# Mutating a Minibinder Against a Nudix Hydrolase Domain

The target is a Nudix hydrolase domain-containing protein from Pseudomonadota.

Target sequence: MRRPMTLGVRGVVVNGEGRVLLLRHTYTPGWHFPGGGVEKGETCPLALLRELSEEAGVETSAADLRLVSAHANHGFFPNDHVLVYRIDRWTPGTPTQRGEIAETGLFDPLVPPEGVSAGTRRRLGELFGGQPVSDRW

Starting binder: SLYDELVDSFVDSLKGYSGDELIAVAKEVAAYFKDDEPAVYKYFMDRIAAAKGNKDELLQIIYDMLRAQHL

Structure prediction before any mutation:
């Protein structure tokens, strides 16, 4: 009966060469941005800082998270929304959730890897390819 | 997260289902990927077939698919 809204955060992590960090999970095909769900009592920036560090070893600060878009994910999960942040300033660290991450990589955002997810591809087109921003994931 | 809690609750609700009922649910969840993510759809449909009605495997497949919907 209860249908709560859920909120996720994704990080578009860009290195000094203009490449974007993507990762694959062990339980499904596809390349995706690092990120995850916002926990109870957690702010969106704190959730993203946590996920970036845990999944990808990306260390940054809340001041370096630039909110760029928000999208409804209702075609896949009812009442789910995703916030996208861009990160241009960060340092590498050691990820701690390696059991669920099969692979990470840095890619030219205009030539993403084979199997990049449709939602990820759409965001890359919006941020780097001049496409208008969609309100859907 | 709250998302993870919803996924866990849904999978828990299925633990009394028969193997045939779990196959039906798994196919229904997999269908969310069909139009936009055909490679993901094929991956999970192949896993459902390979499970051959094993309930623990089908529950894991459903869990994996629900987590993938948030990616």
């Amino acid at each position: 009966m209860r249908r709560p809204m859920t909120l996720g955060v994704r990080g578009v992590v860009v290195n000094g060469e203009g490449r974007v960090l993507l990762l694959r999970h062990t339980y499904t095909p596809g390349w995706h941005f690092p990120g995850g769900g916002v926990e109870k009592g957690e702010t969106c920036p704190l959730a993203l800082l946590r996920e970036l560090s845990e999944e990808a070893g990306v260390e940054t600060s809340a001041a370096d998270l630039r909110l760029v878009s928000a999208h409804a994910n209702h075609g896949f999960f009812p009442n789910d929304h995703v916030l996208v942040y861009r990160i241009d300033r960060w340092t590498p660290g050691t990820p701690t959730q390696r059991g669920e991450i099969a692979e990470t990589g840095l890619f030219d955002p205009l030539v993403p890897p084979e199997g990049v997810s449709a939602g990820t591809r759409r965001r890359l087109g919006e941020l780097f390819g001049g496409q208008p921003v969609s309100d859907r994931w | 997260s709250l998302y993870d809690e919803l996924v866990d609750s849904f999978v828990d609700s299925l633990k009394g289902y028969s193997g045939d009922e779990l196959i039906a649910v798994a196919k229904e969840v997999a269908a969310y990927f069909k139009d936009d993510e055909p490679a993901v759809y094929k991956y999970f449909m192949d896993r459902i077939a390979a499970a051959k009605g094993n309930k623990d495997e089908l529950l894991q497949i459903i869990y994996d698919m629900l987590r993938a919907q948030h990616l």

All structures and binding outcomes here are computational predictions, and none has been measured.

## Round 1

In the starting binder, S1 touches target G37 and E39, L6 touches target P4 and F77, and Y43 and F44 rest on target P29 and T28, respectively. What does S1V/L6A/Y43R/F44V do?

Result: The modelled interface deteriorates sharply, and the binder can no longer be placed reliably. Shrinking L6 and F44 probably removes useful nonpolar packing, though no single mutation can be blamed. The starting binder remains the working design.

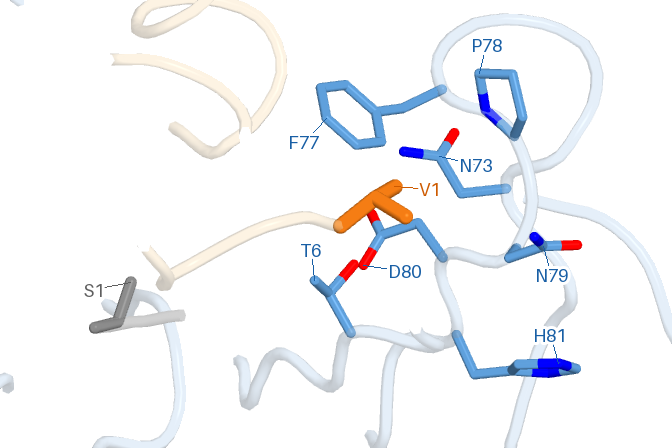
S1V, overlaid on the earlier pose near target T6, F77 and D80, with the old side chain gray, the new one orange and target residues blue. The close-ups each come from a single predicted structure, whose polar contacts are dashed; the discussion ignores those that don't recur across predictions.

## Round 2

Binder K52 sits in a loop and makes no lasting contact with the target. Does removing its side chain with K52G matter?

Result: The modelled interface is essentially unchanged. Glycine also stays clear of the target, which likely explains the indifference. The working design keeps K52.

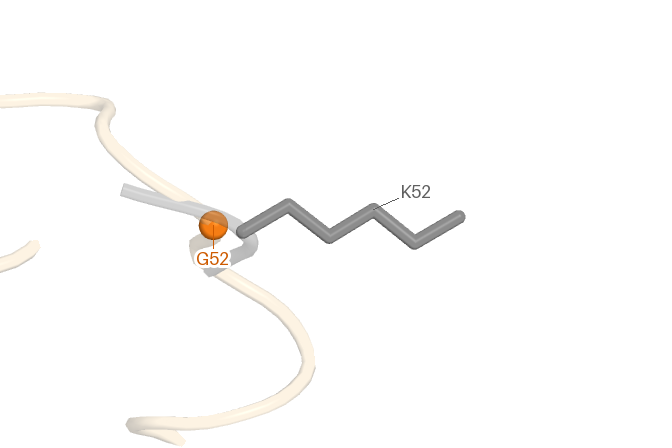
K52G, with no target residue near enough to draw.

## Round 3

Binder loop residue E37 touches target F76 and S117 and hydrogen-bonds to the backbone of target A118. Binder F44 meets target T28, binder D64 meets target Y27, and binder L66 has no regular partner. How does E37K/F44D/D64N/L66Q fare?

Result: A large deterioration of the modelled interface rules it out. No dependable binding arrangement emerges. Reversing the charge at 37 and replacing the ring at 44 with an acid are plausible causes, but their effects cannot be separated.

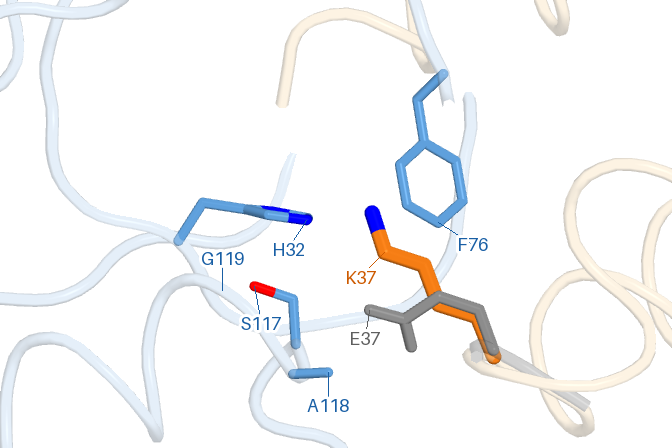
E37K near target F76, S117 and A118.

## Round 4

Binder S1 lies against target G37 and E39, V40 in helix 3 lies against target P29, and L66 in helix 4 lacks a consistent contact. What follows from S1L/V40Y/L66Y?

Result: The modelled interface deteriorates, so the working design stands. Y40 reaches target P29 and G30, and Y66 reaches target F76 and F77, but L1 disengages. Binder F44 and A68 both lose target T28, suggesting that the larger ring at 40 may displace its neighbours.

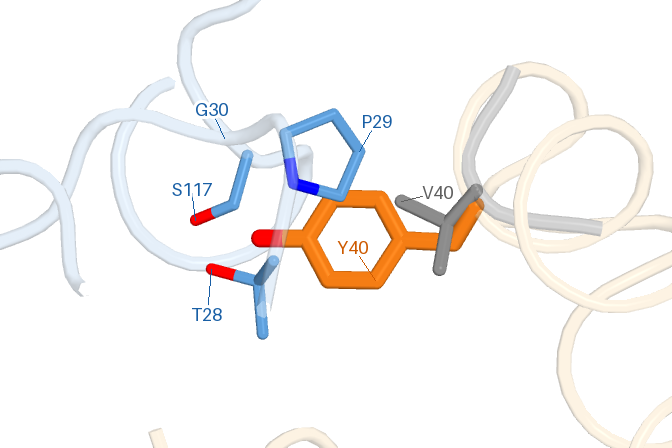
V40Y beside target T28, P29 and G30.

## Round 5

In helix 3, binder F44 leans on target T28, while binder A39 and M65 have no stable target contacts. What is the effect of A39E/F44Y/M65A?

Result: The modelled interface improves, and this becomes the working design. Y44 hydrogen-bonds to target T28, while binder E39 and A65 remain unengaged. Elsewhere, binder Y3 gains a hydrogen bond to the backbone of target G8, and binder H70 loses its bond to target D80. Tyrosine offers a hydroxyl to the polar threonine while keeping the ring, a likely benefit, although F44Y is not tested alone.

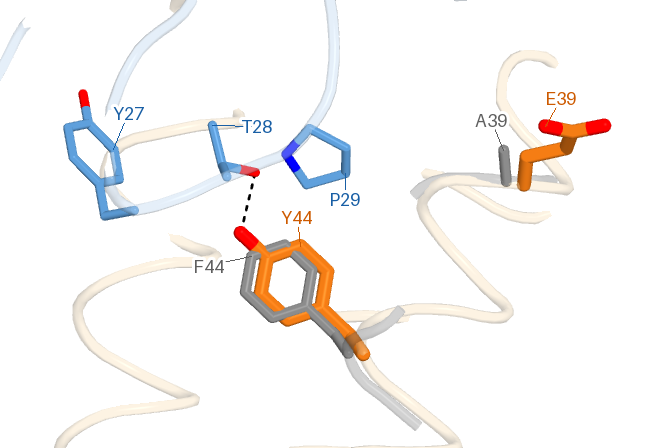
F44Y and A39E, shown with target Y27, T28 and P29.

## Round 6

The binder's last residue, L71, nestles against target H25, Y27 and H32. What happens when L71D makes it acidic?

Result: The modelled interface holds about level, and L71 stays. D71 hydrogen-bonds to target H25 and Y27 and, through its backbone, to target R10 and H32, while binder Y3 loses its bond to target G8. The new bonds may only repay the cost of taking a charged group out of water.

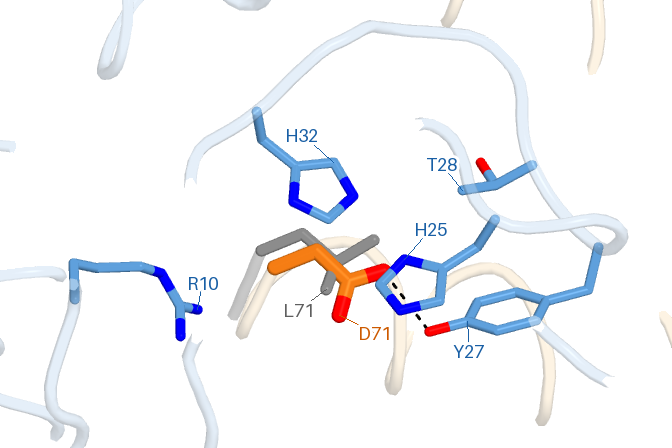
L71D among target R10, H25, Y27 and H32.

## Round 7

In the working design, L6 touches target P4, Y32 touches target G75, F76 and P78, and L66 touches target M1. Binder R67 rests on target Y27 and forms a salt bridge with target E100. Does L6M/Y32L/L66Y/R67E help or hurt?

Result: It hurts: the modelled interface deteriorates, and the set is dropped. M6 contacts target R3, P4 and F77, and Y66 hydrogen-bonds to target R3. However, L32 only grazes the target, and E67 keeps target Y27 but loses the salt bridge. These losses probably outweigh the gains.

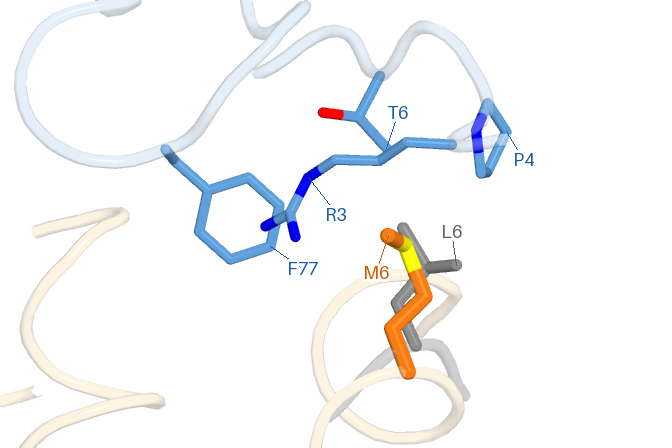
L6M near target R3, P4 and F77.

## Round 8

Binder Y32 and E37 both contact target F76, with E37 also bonded to the backbone of target A118. Binder R67 pairs with target E100. Where does Y32R/E37F/R67E lead?

Result: The modelled interface deteriorates severely, leaving no trustworthy placement, and the variant is discarded. Phenylalanine's side chain cannot accept the backbone hydrogen bond, and glutamate should repel target E100, so lost polar anchoring is a reasonable guess.

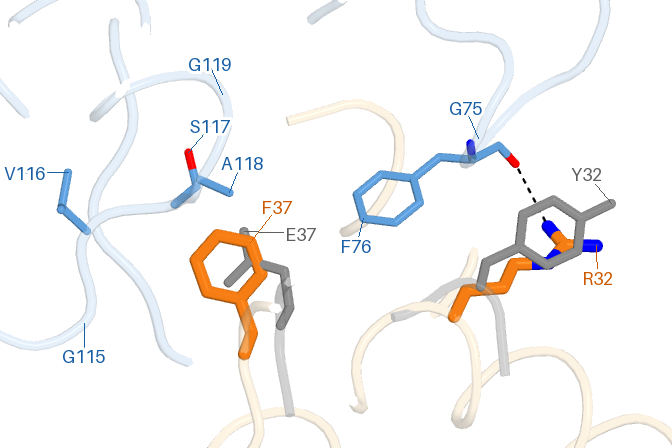
E37F and Y32R with target G75, F76, S117 and A118.

## Round 9

Binder E37 lies against target F76, S117 and A118, hydrogen-bonding to the backbone of the last. What does E37L do by itself?

Result: With leucine, the modelled interface deteriorates, so E37 is retained. L37 touches only target S117, and the binder's N-terminal contacts rearrange. This isolated mutation suggests that the carboxylate matters, probably because it accepts a hydrogen bond from the target backbone as a hydrocarbon cannot.

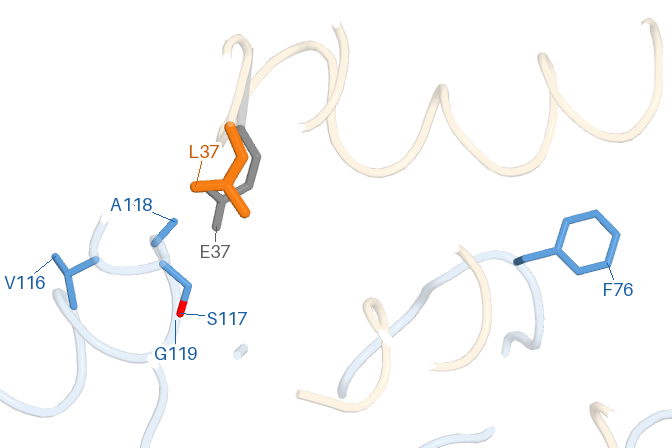
E37L beside target F76, S117 and A118.

## Round 10

Binder L66, in helix 4, touches target M1. How does L66Y perform alone?

Result: The modelled interface improves, and Y66 joins the working design. It hydrogen-bonds to target R3 and sits against target F77, so a ring with a polar tip appears to suit this mixed surface. In rounds 4 and 7, the accompanying mutations may have masked that benefit.

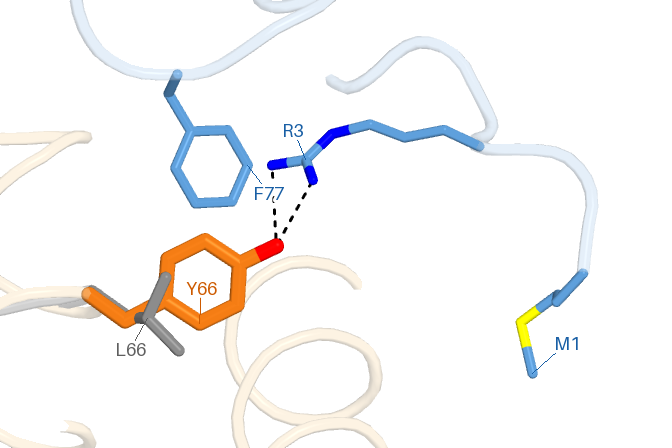
L66Y with target M1, R3 and F77.

## Round 11

Binder L6 touches target P4 and F77. Binder D36, E37 and Q69 all touch target F76, and they also bond to target R122, A118 and N73, respectively. What comes of L6M/D36E/E37D/Q69M?

Result: The modelled interface deteriorates, and nothing is carried forward. Those polar links survive and M6 adds target P78, but E36 and D37 both leave target F76, and M69 lacks glutamine's contact with target F77. Binder E39 also comes near the like-charged target E114. Reduced packing on the aromatic pair may contribute, but the cause is not isolated.

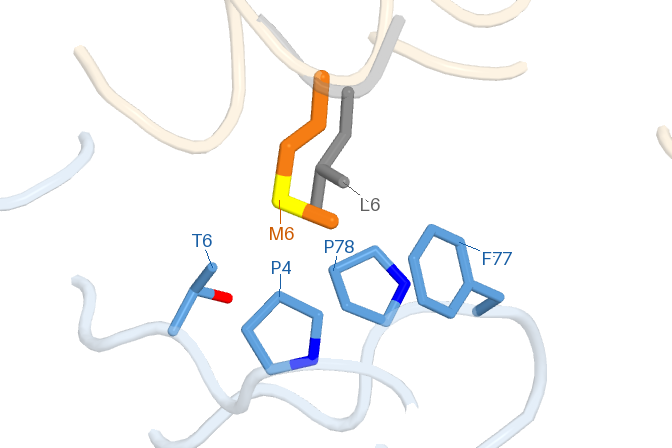
L6M near target P4, F77 and P78.

## Round 12

Binder E37 bonds to the backbone of target A118, Y43 covers target P29, Y66 engages target R3 and F77, and Q60 has no persistent partner. What does E37D/Y43F/Q60K/Y66L bring?

Result: The modelled interface improves, giving a new working design. D37 preserves the backbone bond, F43 still covers target P29, and K60 stays unengaged. The restored L66 now touches target F76 and F77, as does binder F10, and binder E28 reaches target F76. Better enclosure of these rings may explain the gain. No mutation earns individual credit, especially as E37D also appears in round 11 and Y66L undoes an earlier improvement.

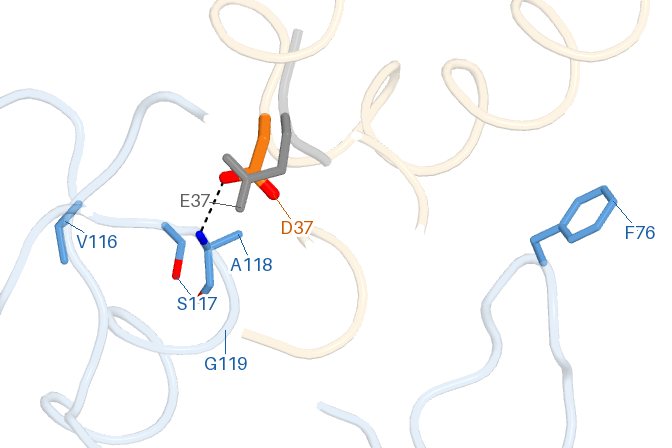
E37D beside target F76, S117 and A118.

## Round 13

Binder V40 makes a compact contact with target P29. What happens when V40F enlarges it?

Result: The modelled interface deteriorates, and valine stays. F40 spreads across target T28, P29, G30 and S117, but binder A68 loses target T28, and the hydrogen bond of binder Y44 shifts from target T28 to the backbone of target Y27. As with tyrosine in round 4, a large ring here seems to disturb neighbouring contacts.

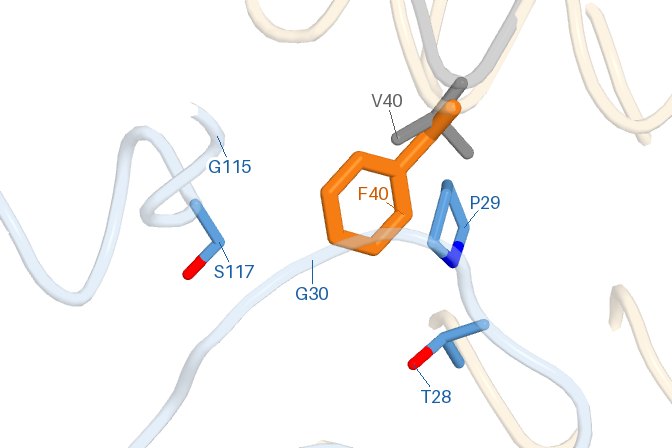
V40F among target T28, P29, G30 and S117.

## Round 14

One helical turn along, binder F43 also rests on target P29. Does F43W make a difference?

Result: Little changes in the modelled interface, and F43 is kept. W43 touches target T28 as well as P29. Tyrosine, phenylalanine and tryptophan all reach the proline, so an aromatic face may be all this position needs.

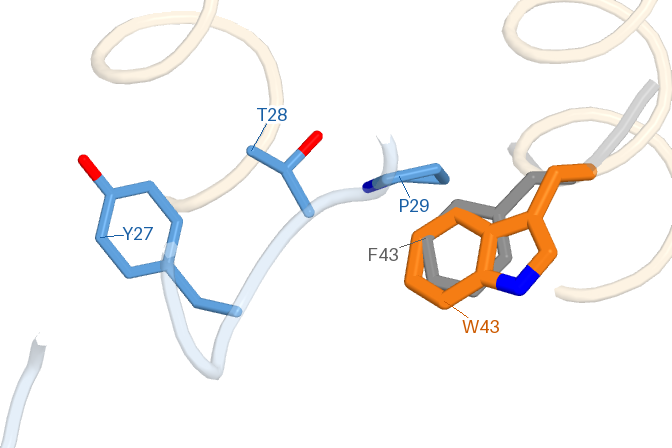
F43W next to target Y27, T28 and P29.

## Round 15

Binder L6 contacts target P4, T6 and F77, and binder D64 contacts target Y27. Target T28 has a hydrogen bond with binder Y44 and touches binder A68. How does L6E/Y44H/D64H/A68D turn out?

Result: The modelled interface deteriorates greatly, and the variant is set aside. E6 forms a salt bridge with target R3, D68 hydrogen-bonds to target T28 and H64 keeps target Y27, but H44 scarcely reaches target T28. Placing charges in formerly nonpolar contacts and losing the tyrosine bond probably cost more than the new bonds return.

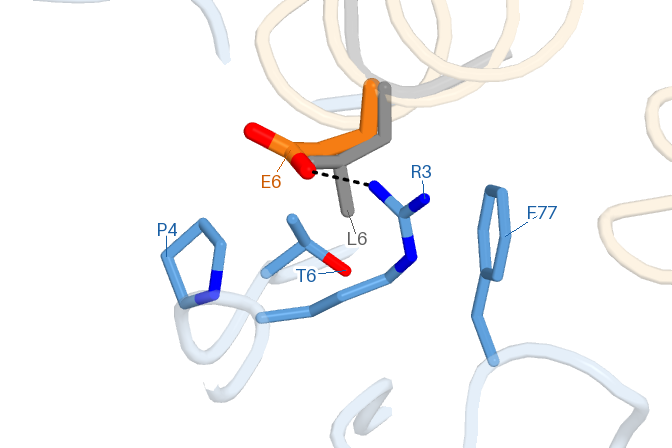
L6E with target R3, P4, T6 and F77.

## Round 16

Binder F10 touches target F76 and F77, D37 bonds to target A118, R67 pairs with target E100, and L71 meets target H25 and H32. What is the outcome of F10W/D37I/R67Y/L71Y?

Result: A steep deterioration of the modelled interface leaves the working design as it is. W10 keeps the target's aromatic pair, while Y71 touches target H25 and G36 and bonds through its backbone to target H32. I37 loses the backbone bond, Y67 loses the bridge to target E100, and binder D36 loses its bridge to target R122. These polar losses are the likeliest explanation.

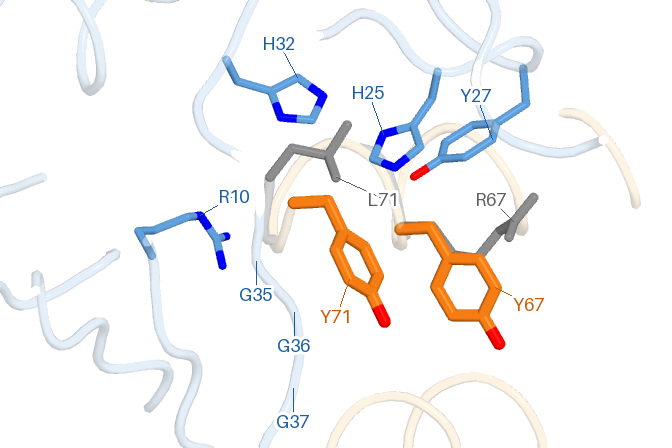
L71Y and R67Y near target H25, Y27, H32 and G36.

## Round 17

Binder F10 and E28 both touch target F76, D37 bonds to target A118, and H70 hydrogen-bonds to target D80 and R10. What does F10D/E28D/D37R/H70Y produce?

Result: The modelled interface deteriorates heavily, and the mutations are not kept. D10 trades aromatic packing for a salt bridge with target R3, and D28 hardly meets target F76. R37 bonds to target P29 and H32 in place of A118, while Y70 bonds to target R3 in place of D80. The new links apparently cannot replace the lost packing and anchoring.

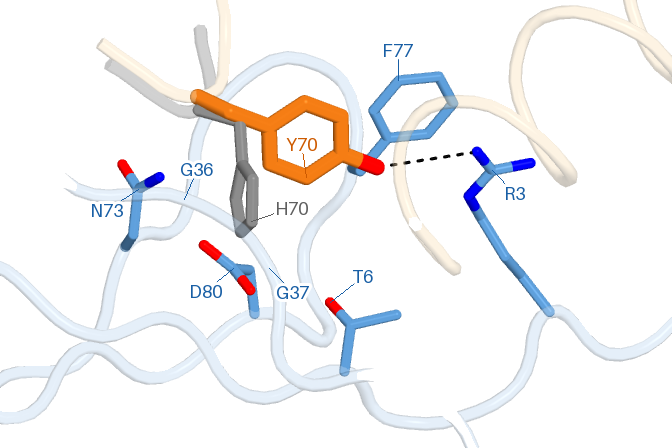
H70Y among target R3, N73, F77 and D80.

## What the Predictions Favor

The best design is the one from round 12, whose modelled interface is greatly improved over the start. Its net mutations are E37D/A39E/Y43F/F44Y/Q60K/M65A.

Final binder: SLYDELVDSFVDSLKGYSGDELIAVAKEVAAYFKDDDPEVYKFYMDRIAAAKGNKDELLKIIYDALRAQHL

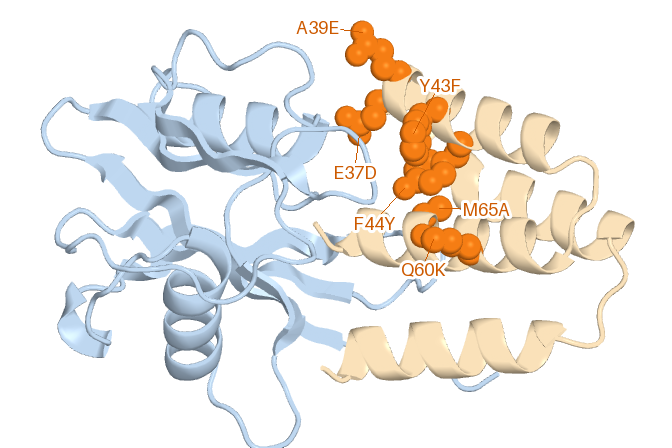
The final complex, with the target pale blue, the binder pale orange and side chains that differ from the start as orange spheres.

The predictions favor nonpolar and aromatic packing around target F76 and F77, supplied by binder Y3, L6, F10, V29 and L66, with tyrosine also suitable at 66. Along target Y27 to P29, they favor a compact binder V40, an aromatic residue at 43, a hydrogen-bonding Y44 and a small A68.

The favored polar anchors are an acid at binder 37 for the backbone of target A118, binder D36 for target R122, and binder R67 for target E100. At the binder's tail, Q69 and H70 bond to target N73, R10 and D80, while position 71 accepts leucine or aspartate.

The models argue against large rings at binder 40 and against losing the acid at 37. Less certainly, because the evidence comes from combined mutations, they disfavor charges at 6, 10 or 68 and replacing R67. Extra contacts seem to offer little when they displace the existing anchors.